Client: The target is the excinuclease ABC C subunit domain protein from Cyanophyceae, and the binder is an 89-residue miniprotein.

Target sequence: MASYPSFSVDQILSNPNAVNPWLLEAKPFTQKRELPSVAAIYFVLRADEILYSGSSINLRKRWNGSGHRISQLIVDRPLENEIQLTWLRCQGNQRLYLQNMEMALIRGLDPLLNKTFKRTKNK

Starting design: DKAAEKLFELFEDARHGLRDKLEELGFSNEKIEKALIKYQPVVIKEYNLFEKKKKKIGGSGSEESLNKVLDKINKKLNKKVIKIIKEAQ

Modelled complex:
Amino acid sequence: MASYPSFSVDQILSNPNAVNPWLLEAKPFTQKRELPSVAAIYFVLRADEILYSGSSINLRKRWNGSGHRISQLIVDRPLENEIQLTWLRCQGNQRLYLQNMEMALIRGLDPLLNKTFKRTKNK
Amino acid sequence: DKAAEKLFELFEDARHGLRDKLEELGFSNEKIEKALIKYQPVVIKEYNLFEKKKKKIGGSGSEESLNKVLDKINKKLNKKVIKIIKEAQ
């Protein structure tokens, strides 16, 4: 099992560019049912681009439930076979800061869809 | 620690509900992110309050008492979400 980088809340907030989404735990989108039931910050990757960054208290539930706009966009385009999901696990009190870390990573890594995601997309 | 896990579910439900409602109302991602910034301090405050009350109730304490704390917190979260939405409009 490969050793994955870990980050503190403070490291992410102060230097989000230190996070390389390509070096994290990963699954293809087509294997989203195999995602762990953990709190996490996650990334939607396509080839050499970061399409989206988000977070959830339960990664598996988020990607396999209803009402998940980026998941529906992937299916609608369709992009299923081109998408890799990667994530940073958040444990204990790190879960209090999921939103803060997500926002820092969006600002630092500038994912393509977080600035231009359509407001009215339905599932 | 079922009560703590429920608390994190309440935080997530409120955060996603806030985002979903602002998206439904047609707000830009930038405005939605500014609104979510207003939500975050409530999470920290309510978590600290929950942990304080959990310590006072004790280990074999009443599940009913912790559920009452969770219901109170959920009401505060919903009030805050409503306030943020009104202020954004």

How does it sit?

Consultant: The structures here, like the effect of every mutation, come from a prediction model rather than from measurement. Two binder helices form the interface. The first runs along the target's Ser55, Ser56 and Ile57 and makes salt bridges with Arg95, Glu102 and Arg69. The second lies against the target helix bearing Leu96, Tyr97, Gln99 and Met103.

Client: What do Glu12Leu and Arg15Ile do in the binder's first helix? Glu12 hydrogen-bonds to the target's Ser56 and Ile57 backbone. Arg15 bonds to Ser55, rests on Gln99 and pairs with Glu102.

Consultant: The calculation strongly disfavors this candidate, and no reliable pose emerges. Hydrocarbon side chains cannot supply those polar bonds, which probably explains it. The starting design stays.

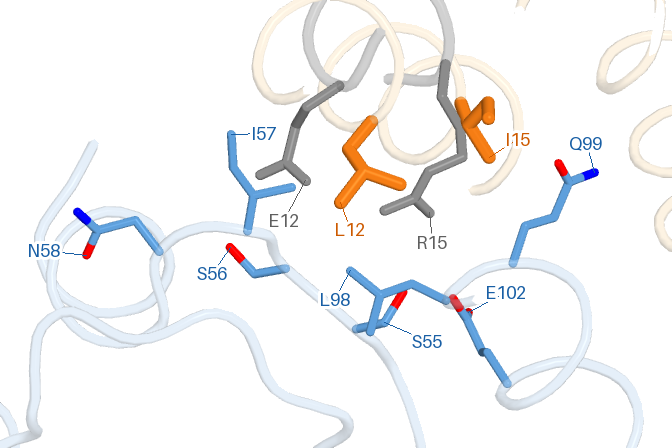
Glu12Leu and Arg15Ile near Ser55, Ser56, Ile57 and Glu102, with old side chains gray, new ones orange and target residues blue. Throughout, dashed lines are the polar contacts of just the one model drawn; a bond that most other predictions lack is treated as absent in the text.

Client: And Asn29Asp with Ile44Phe, in the second helix? Asn29 hydrogen-bonds to the target's Asn114 backbone, while Ile44 lies against Leu96 and Tyr97.

Consultant: These are predicted to strengthen binding, and both enter the running best. Asp29 only grazes the target's Asn114, Lys115 and Lys118, Phe44 keeps both hydrophobic partners, and the binder's Glu33 gains a salt bridge to Arg107. An acid near lysines or a broader hydrophobic face could be helping.

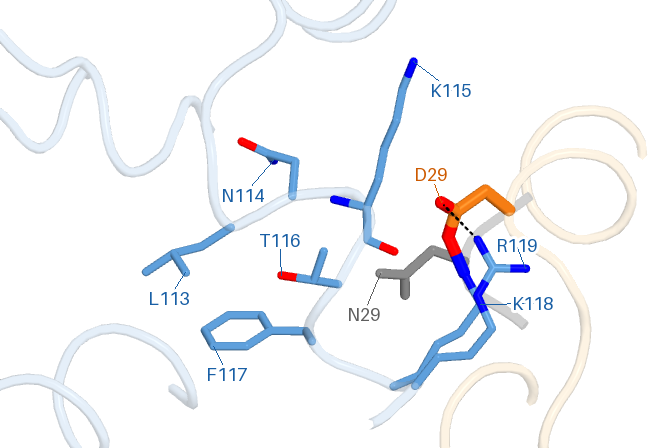
Asn29Asp beside the target's Asn114, Lys115 and Lys118.

Client: What about Phe8Lys with Val43Thr? Phe8 nestles against the target's Ile57, Arg95 and Leu96, and Val43 just brushes Leu96.

Consultant: The candidate is predicted to bind far worse, with no dependable placement, so it is dropped. Lysine would put a positive charge on a greasy patch beside Arg95, making it the likelier cause.

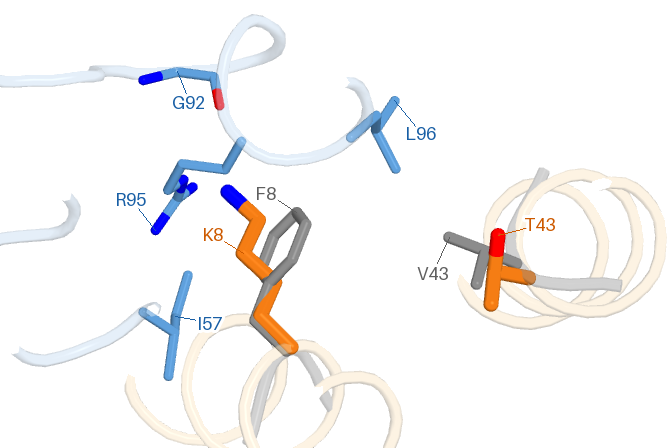
Phe8Lys and Val43Thr, overlaid on the earlier pose, near the target's Ile57, Arg95 and Leu96.

Client: Suppose the mutations are Arg15Gln and Val43Ala, changing the residue that pairs with the target's Glu102 and the one brushing Leu96.

Consultant: That is predicted to weaken binding, and neither is kept. Gln15 hydrogen-bonds to Gln99 but loses Ser55 and Glu102, while Ala43 has no lasting contact. The missing positive charge plausibly matters most.

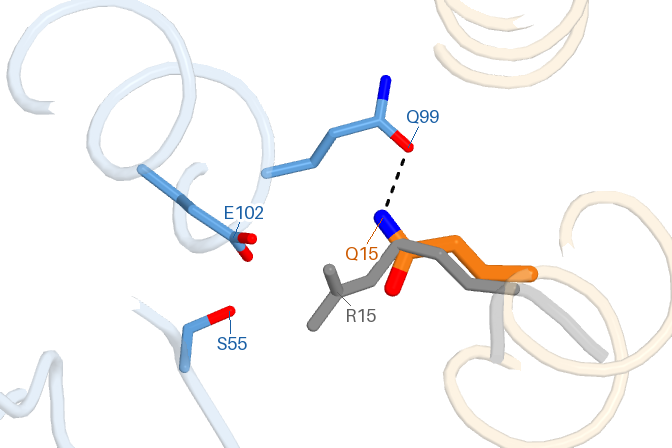
Arg15Gln with the target's Ser55, Gln99 and Glu102.

Client: How do Glu12Thr and Glu23Gln fare? Glu12 holds the target's Ser56 and Ile57, and Glu23, further along the first helix, pairs with Arg69.

Consultant: They are heavily disfavored by the calculation, which finds no convincing pose. Each removes a negative charge from a polar contact, so either could be responsible. The running best stands.

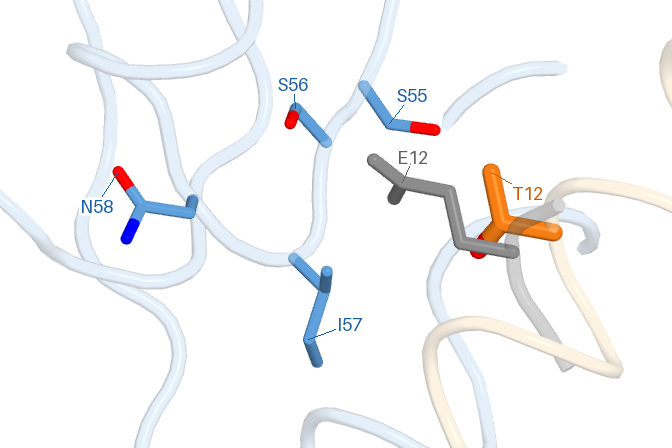
Glu12Thr beside the target's Ser56 and Ile57.

Client: And Phe8Tyr with Gln40Asp? Phe8 covers the target's Ile57, Arg95 and Leu96. Gln40, in the second helix, bonds to the Leu96 backbone and leans on Asn100.

Consultant: Predicted binding is much weaker, the pose is uncertain, and both are discarded. Tyrosine's hydroxyl may suit the patch poorly. Alternatively, aspartate is shorter than glutamine and cannot donate a hydrogen bond to a backbone carbonyl.

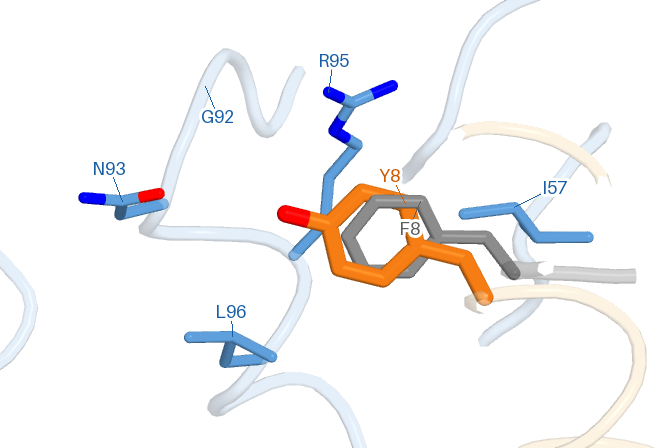
Phe8Tyr among the target's Ile57, Arg95 and Leu96.

Client: What if Glu12Leu comes with Ile32Lys? Glu12 has its bonds to the target's Ser56 and Ile57, whereas Ile32, in the second helix, makes no consistent contact.

Consultant: This candidate is predicted to bind much worse, without a trustworthy pose, and is set aside. Leu12 has now accompanied two such results with different partners, suggesting that this position needs a hydrogen-bond acceptor.

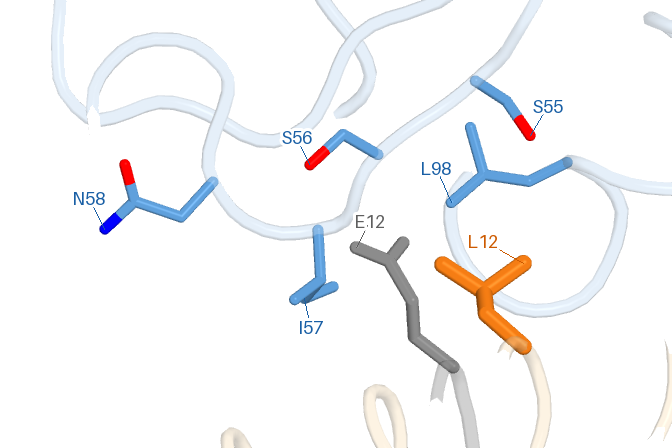
Glu12Leu next to the target's Ser55, Ser56 and Ile57.

Client: Then how about Glu12Asp with Tyr47His? Glu12 meets the target's Ser56 and Ile57, and Tyr47, in the second helix, rests on Leu96.

Consultant: The calculation favors the pair, and the running best takes both. Asp12 preserves the hydrogen bonds, and His47 still touches Leu96. The binder's Arg15 and His16 gain bonds to the Ser55 backbone, and its Asp13 pairs with Lys61. A shorter acid may draw the helix closer, though His47 could also contribute.

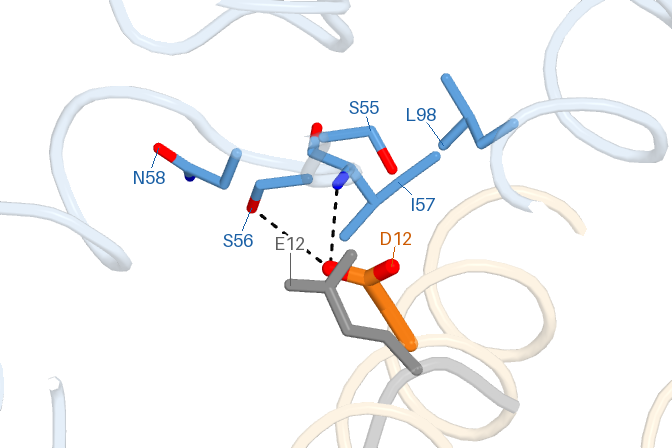
Glu12Asp against the target's Ser56 and Ile57.

Client: What follows from Glu5Asp and Glu33Thr? Glu5, early in the first helix, pairs with the target's Arg95. Glu33 touches Met103 and pairs with Arg107.

Consultant: Binding is predicted to strengthen, so both carry forward. Asp5 retains its salt bridge, Thr33 only skims Met103, and the binder's Gln40 regains a hydrogen bond to Asn100. With the Arg107 bridge gone, the contacts don't readily explain the improvement.

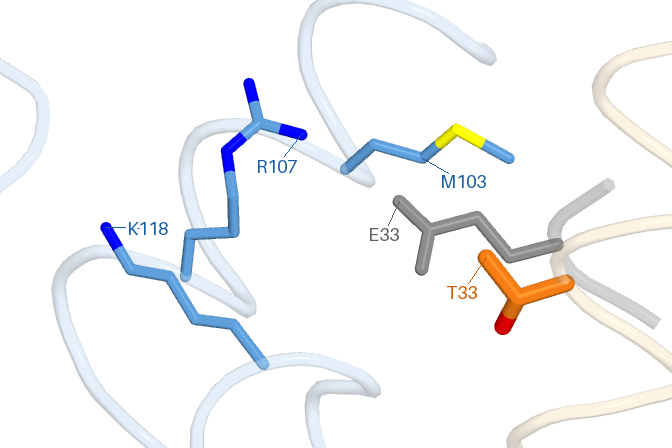
Glu33Thr near the target's Met103 and Arg107.

Client: And Leu36Ile with Tyr39Phe, both in the second helix? Leu36 bonds through its backbone to the target's Gln99, which Tyr39 lightly touches.

Consultant: The candidate is predicted to bind worse and is not adopted. Ile36 lies against Gln99 and Met103 but lacks the backbone bond, and Phe39 loses touch with the target. Branching close to the backbone at position 36 may disturb the fit.

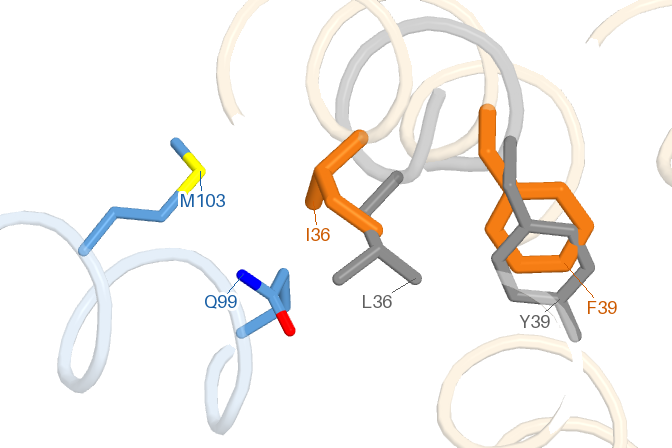
Leu36Ile and Tyr39Phe by the target's Gln99 and Met103.

Client: What about Asp5Glu with Glu23Leu? These acids form salt bridges with the target's Arg95 and Arg69, respectively.

Consultant: They are sharply disfavored by the calculation, with no credible pose, and the running best is unchanged. Glu5 was tolerated in earlier designs, so suspicion falls on leucine, which cannot complement Arg69's charge.

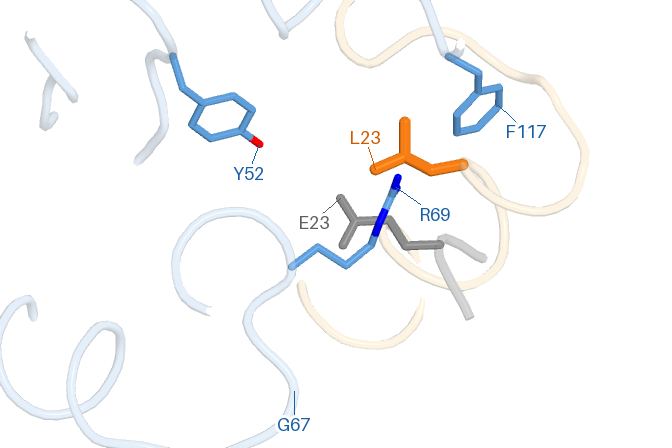
Glu23Leu near the target's Tyr52, Arg69 and Phe117.

Client: How do Arg15His and Leu36Tyr compare? Arg15 engages the target's Ser55, Gln99 and Glu102, and Leu36 has its backbone bond to Gln99.

Consultant: They are predicted to weaken binding greatly, so neither stays. The binder shifts, leaving His15 touching only Gln99 and Tyr36 on Met103. Histidine, short and mostly neutral, probably cannot replace arginine, and tyrosine's bulk may displace the second helix.

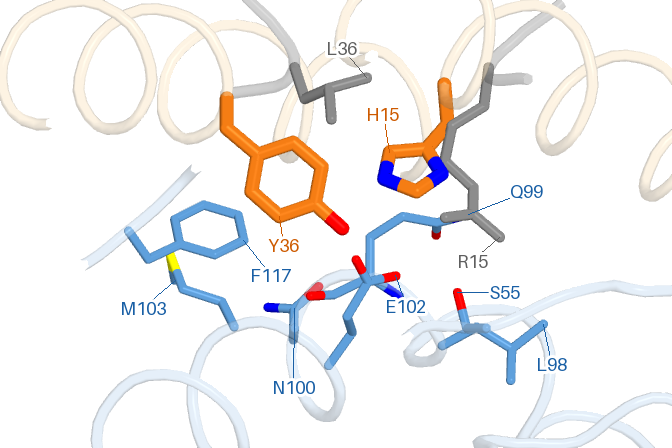
Arg15His and Leu36Tyr around the target's Ser55, Gln99, Glu102 and Met103.

Client: And Glu24Asp in the first helix, with Phe27Ile in the following loop? Neither original residue contacts the target consistently.

Consultant: This candidate is predicted to bind better and becomes the running best. The new residues also stay clear of the target, but the binder's Asp29, Ile32 and Thr33 now meet the target's Lys115, Thr116 and Phe117, respectively. The effect seems indirect, perhaps a resettling of the turn between the helices.

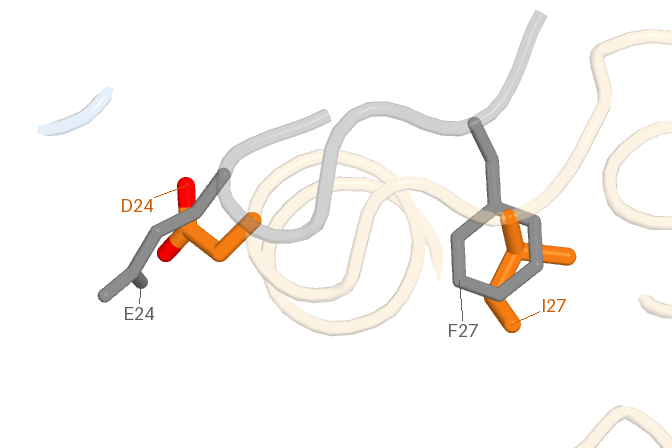
Glu24Asp and Phe27Ile, with no target residue near enough to show.

Client: What happens with Arg15Tyr and Leu36Val? Arg15 still links the target's Ser55, Gln99 and Glu102, while Leu36 bonds to Gln99 and now touches Phe117.

Consultant: The calculation disfavors them by a wide margin, and both are dropped. Tyr15 touches Gln99 and hydrogen-bonds to Glu102, but has no salt bridge or Ser55 bonds. Val36 keeps Phe117 yet loses the Gln99 bond. Both losses probably count.

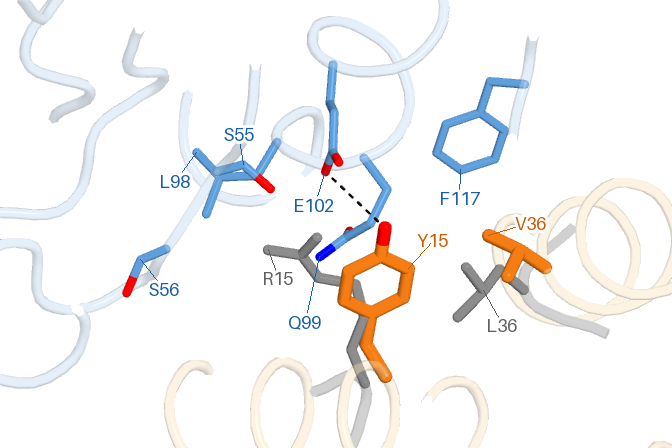
Arg15Tyr and Leu36Val with the target's Ser55, Gln99, Glu102 and Phe117.

Client: And His16Ser with Asp29Gln? His16 bonds to the target's Ser55 backbone and lies against Ser56 and Arg62. Asp29 rests on Lys115.

Consultant: Far weaker binding is predicted, so the running best holds. Ser16 hardly reaches Arg62, Gln29 drifts from the target, and the binder's contacts with Thr116 and Phe117 at positions 32 and 33 vanish. Serine may be too small, and glutamine lacks the charge to attract Lys115.

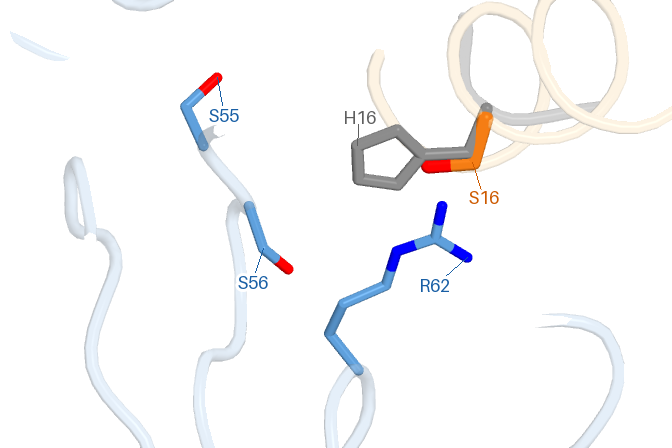
His16Ser by the target's Ser55, Ser56 and Arg62.

Client: What about Asp12Tyr with His47Ile? Asp12 touches the target's Ser56 and bonds to the Ile57 backbone, and His47 sits on Leu96.

Consultant: The candidate is predicted to bind far worse, has no reliable pose, and is discarded. A bulky ring probably cannot stand in for the acid, consistent with the leucine and threonine results at position 12, although Ile47 may share the blame.

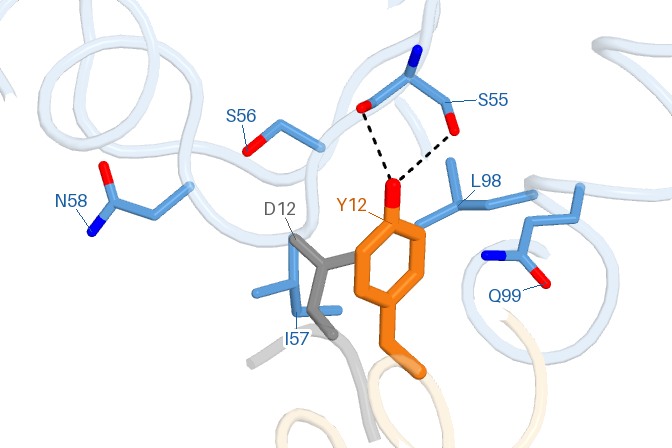
Asp12Tyr beside the target's Ser56 and Ile57.

Client: And Arg15Lys with Thr33Ser? Arg15 bonds to the target's Ser55 side chain and backbone, touches Gln99 and pairs with Glu102. Thr33 lies on Phe117 and bonds to its backbone.

Consultant: They are disfavored by the calculation and left out. Ser33 keeps both contacts. Lys15 retains the salt bridge and one Ser55 bond, but loses the backbone bond and Gln99. Charge alone seems insufficient, as arginine's broad tip can serve several partners.

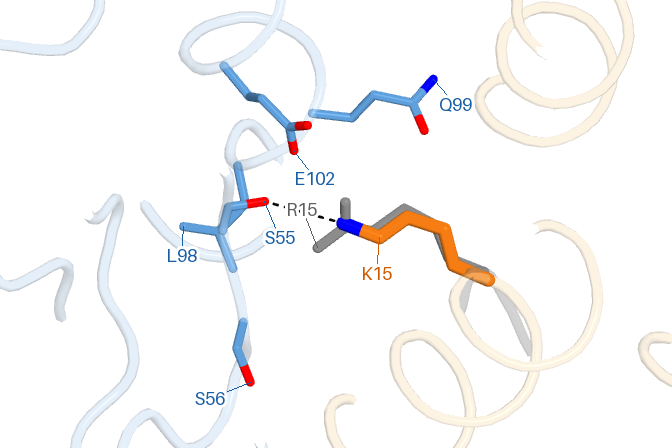
Arg15Lys among the target's Ser55, Gln99 and Glu102.

Client: Which design comes out best overall?

Consultant: The one carrying Glu5Asp, Glu12Asp, Glu24Asp, Phe27Ile, Asn29Asp, Glu33Thr, Ile44Phe and Tyr47His. It is predicted to bind far better than the start, with a confidently modelled interface.

Final design: DKAADKLFELFDDARHGLRDKLEDLGISDEKITKALIKYQPVVFKEHNLFEKKKKKIGGSGSEESLNKVLDKINKKLNKKVIKIIKEAQ

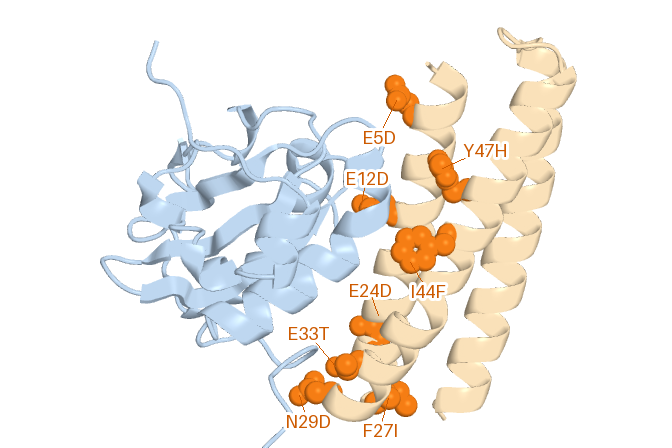
The whole final complex, with the target pale blue, the binder pale orange and side chains that differ from the start as orange spheres.

Client: So what does this target want from a binder?

Consultant: Mutations came in pairs, so individual roles remain inferences. In the binder's first helix, the predictions favor Phe8 on the Ile57, Arg95 and Leu96 patch, an acid at 12 for the Ile57 backbone, Arg15 spanning Ser55 and Glu102, and His16 beside Ser55. Acids at 5 and 23 face Arg95 and Arg69.

In the second helix, they favor Asp29 and a small hydroxyl side chain at 33 along the target's Lys115 to Phe117 loop, Leu36 at Gln99, Gln40 bonding to the Leu96 backbone, and rings at 44 and 47 over Leu96. They argue against removing the charge at 12 or 23, adding polarity at 8, shrinking His16, or replacing Arg15 or Leu36, even with similar residues.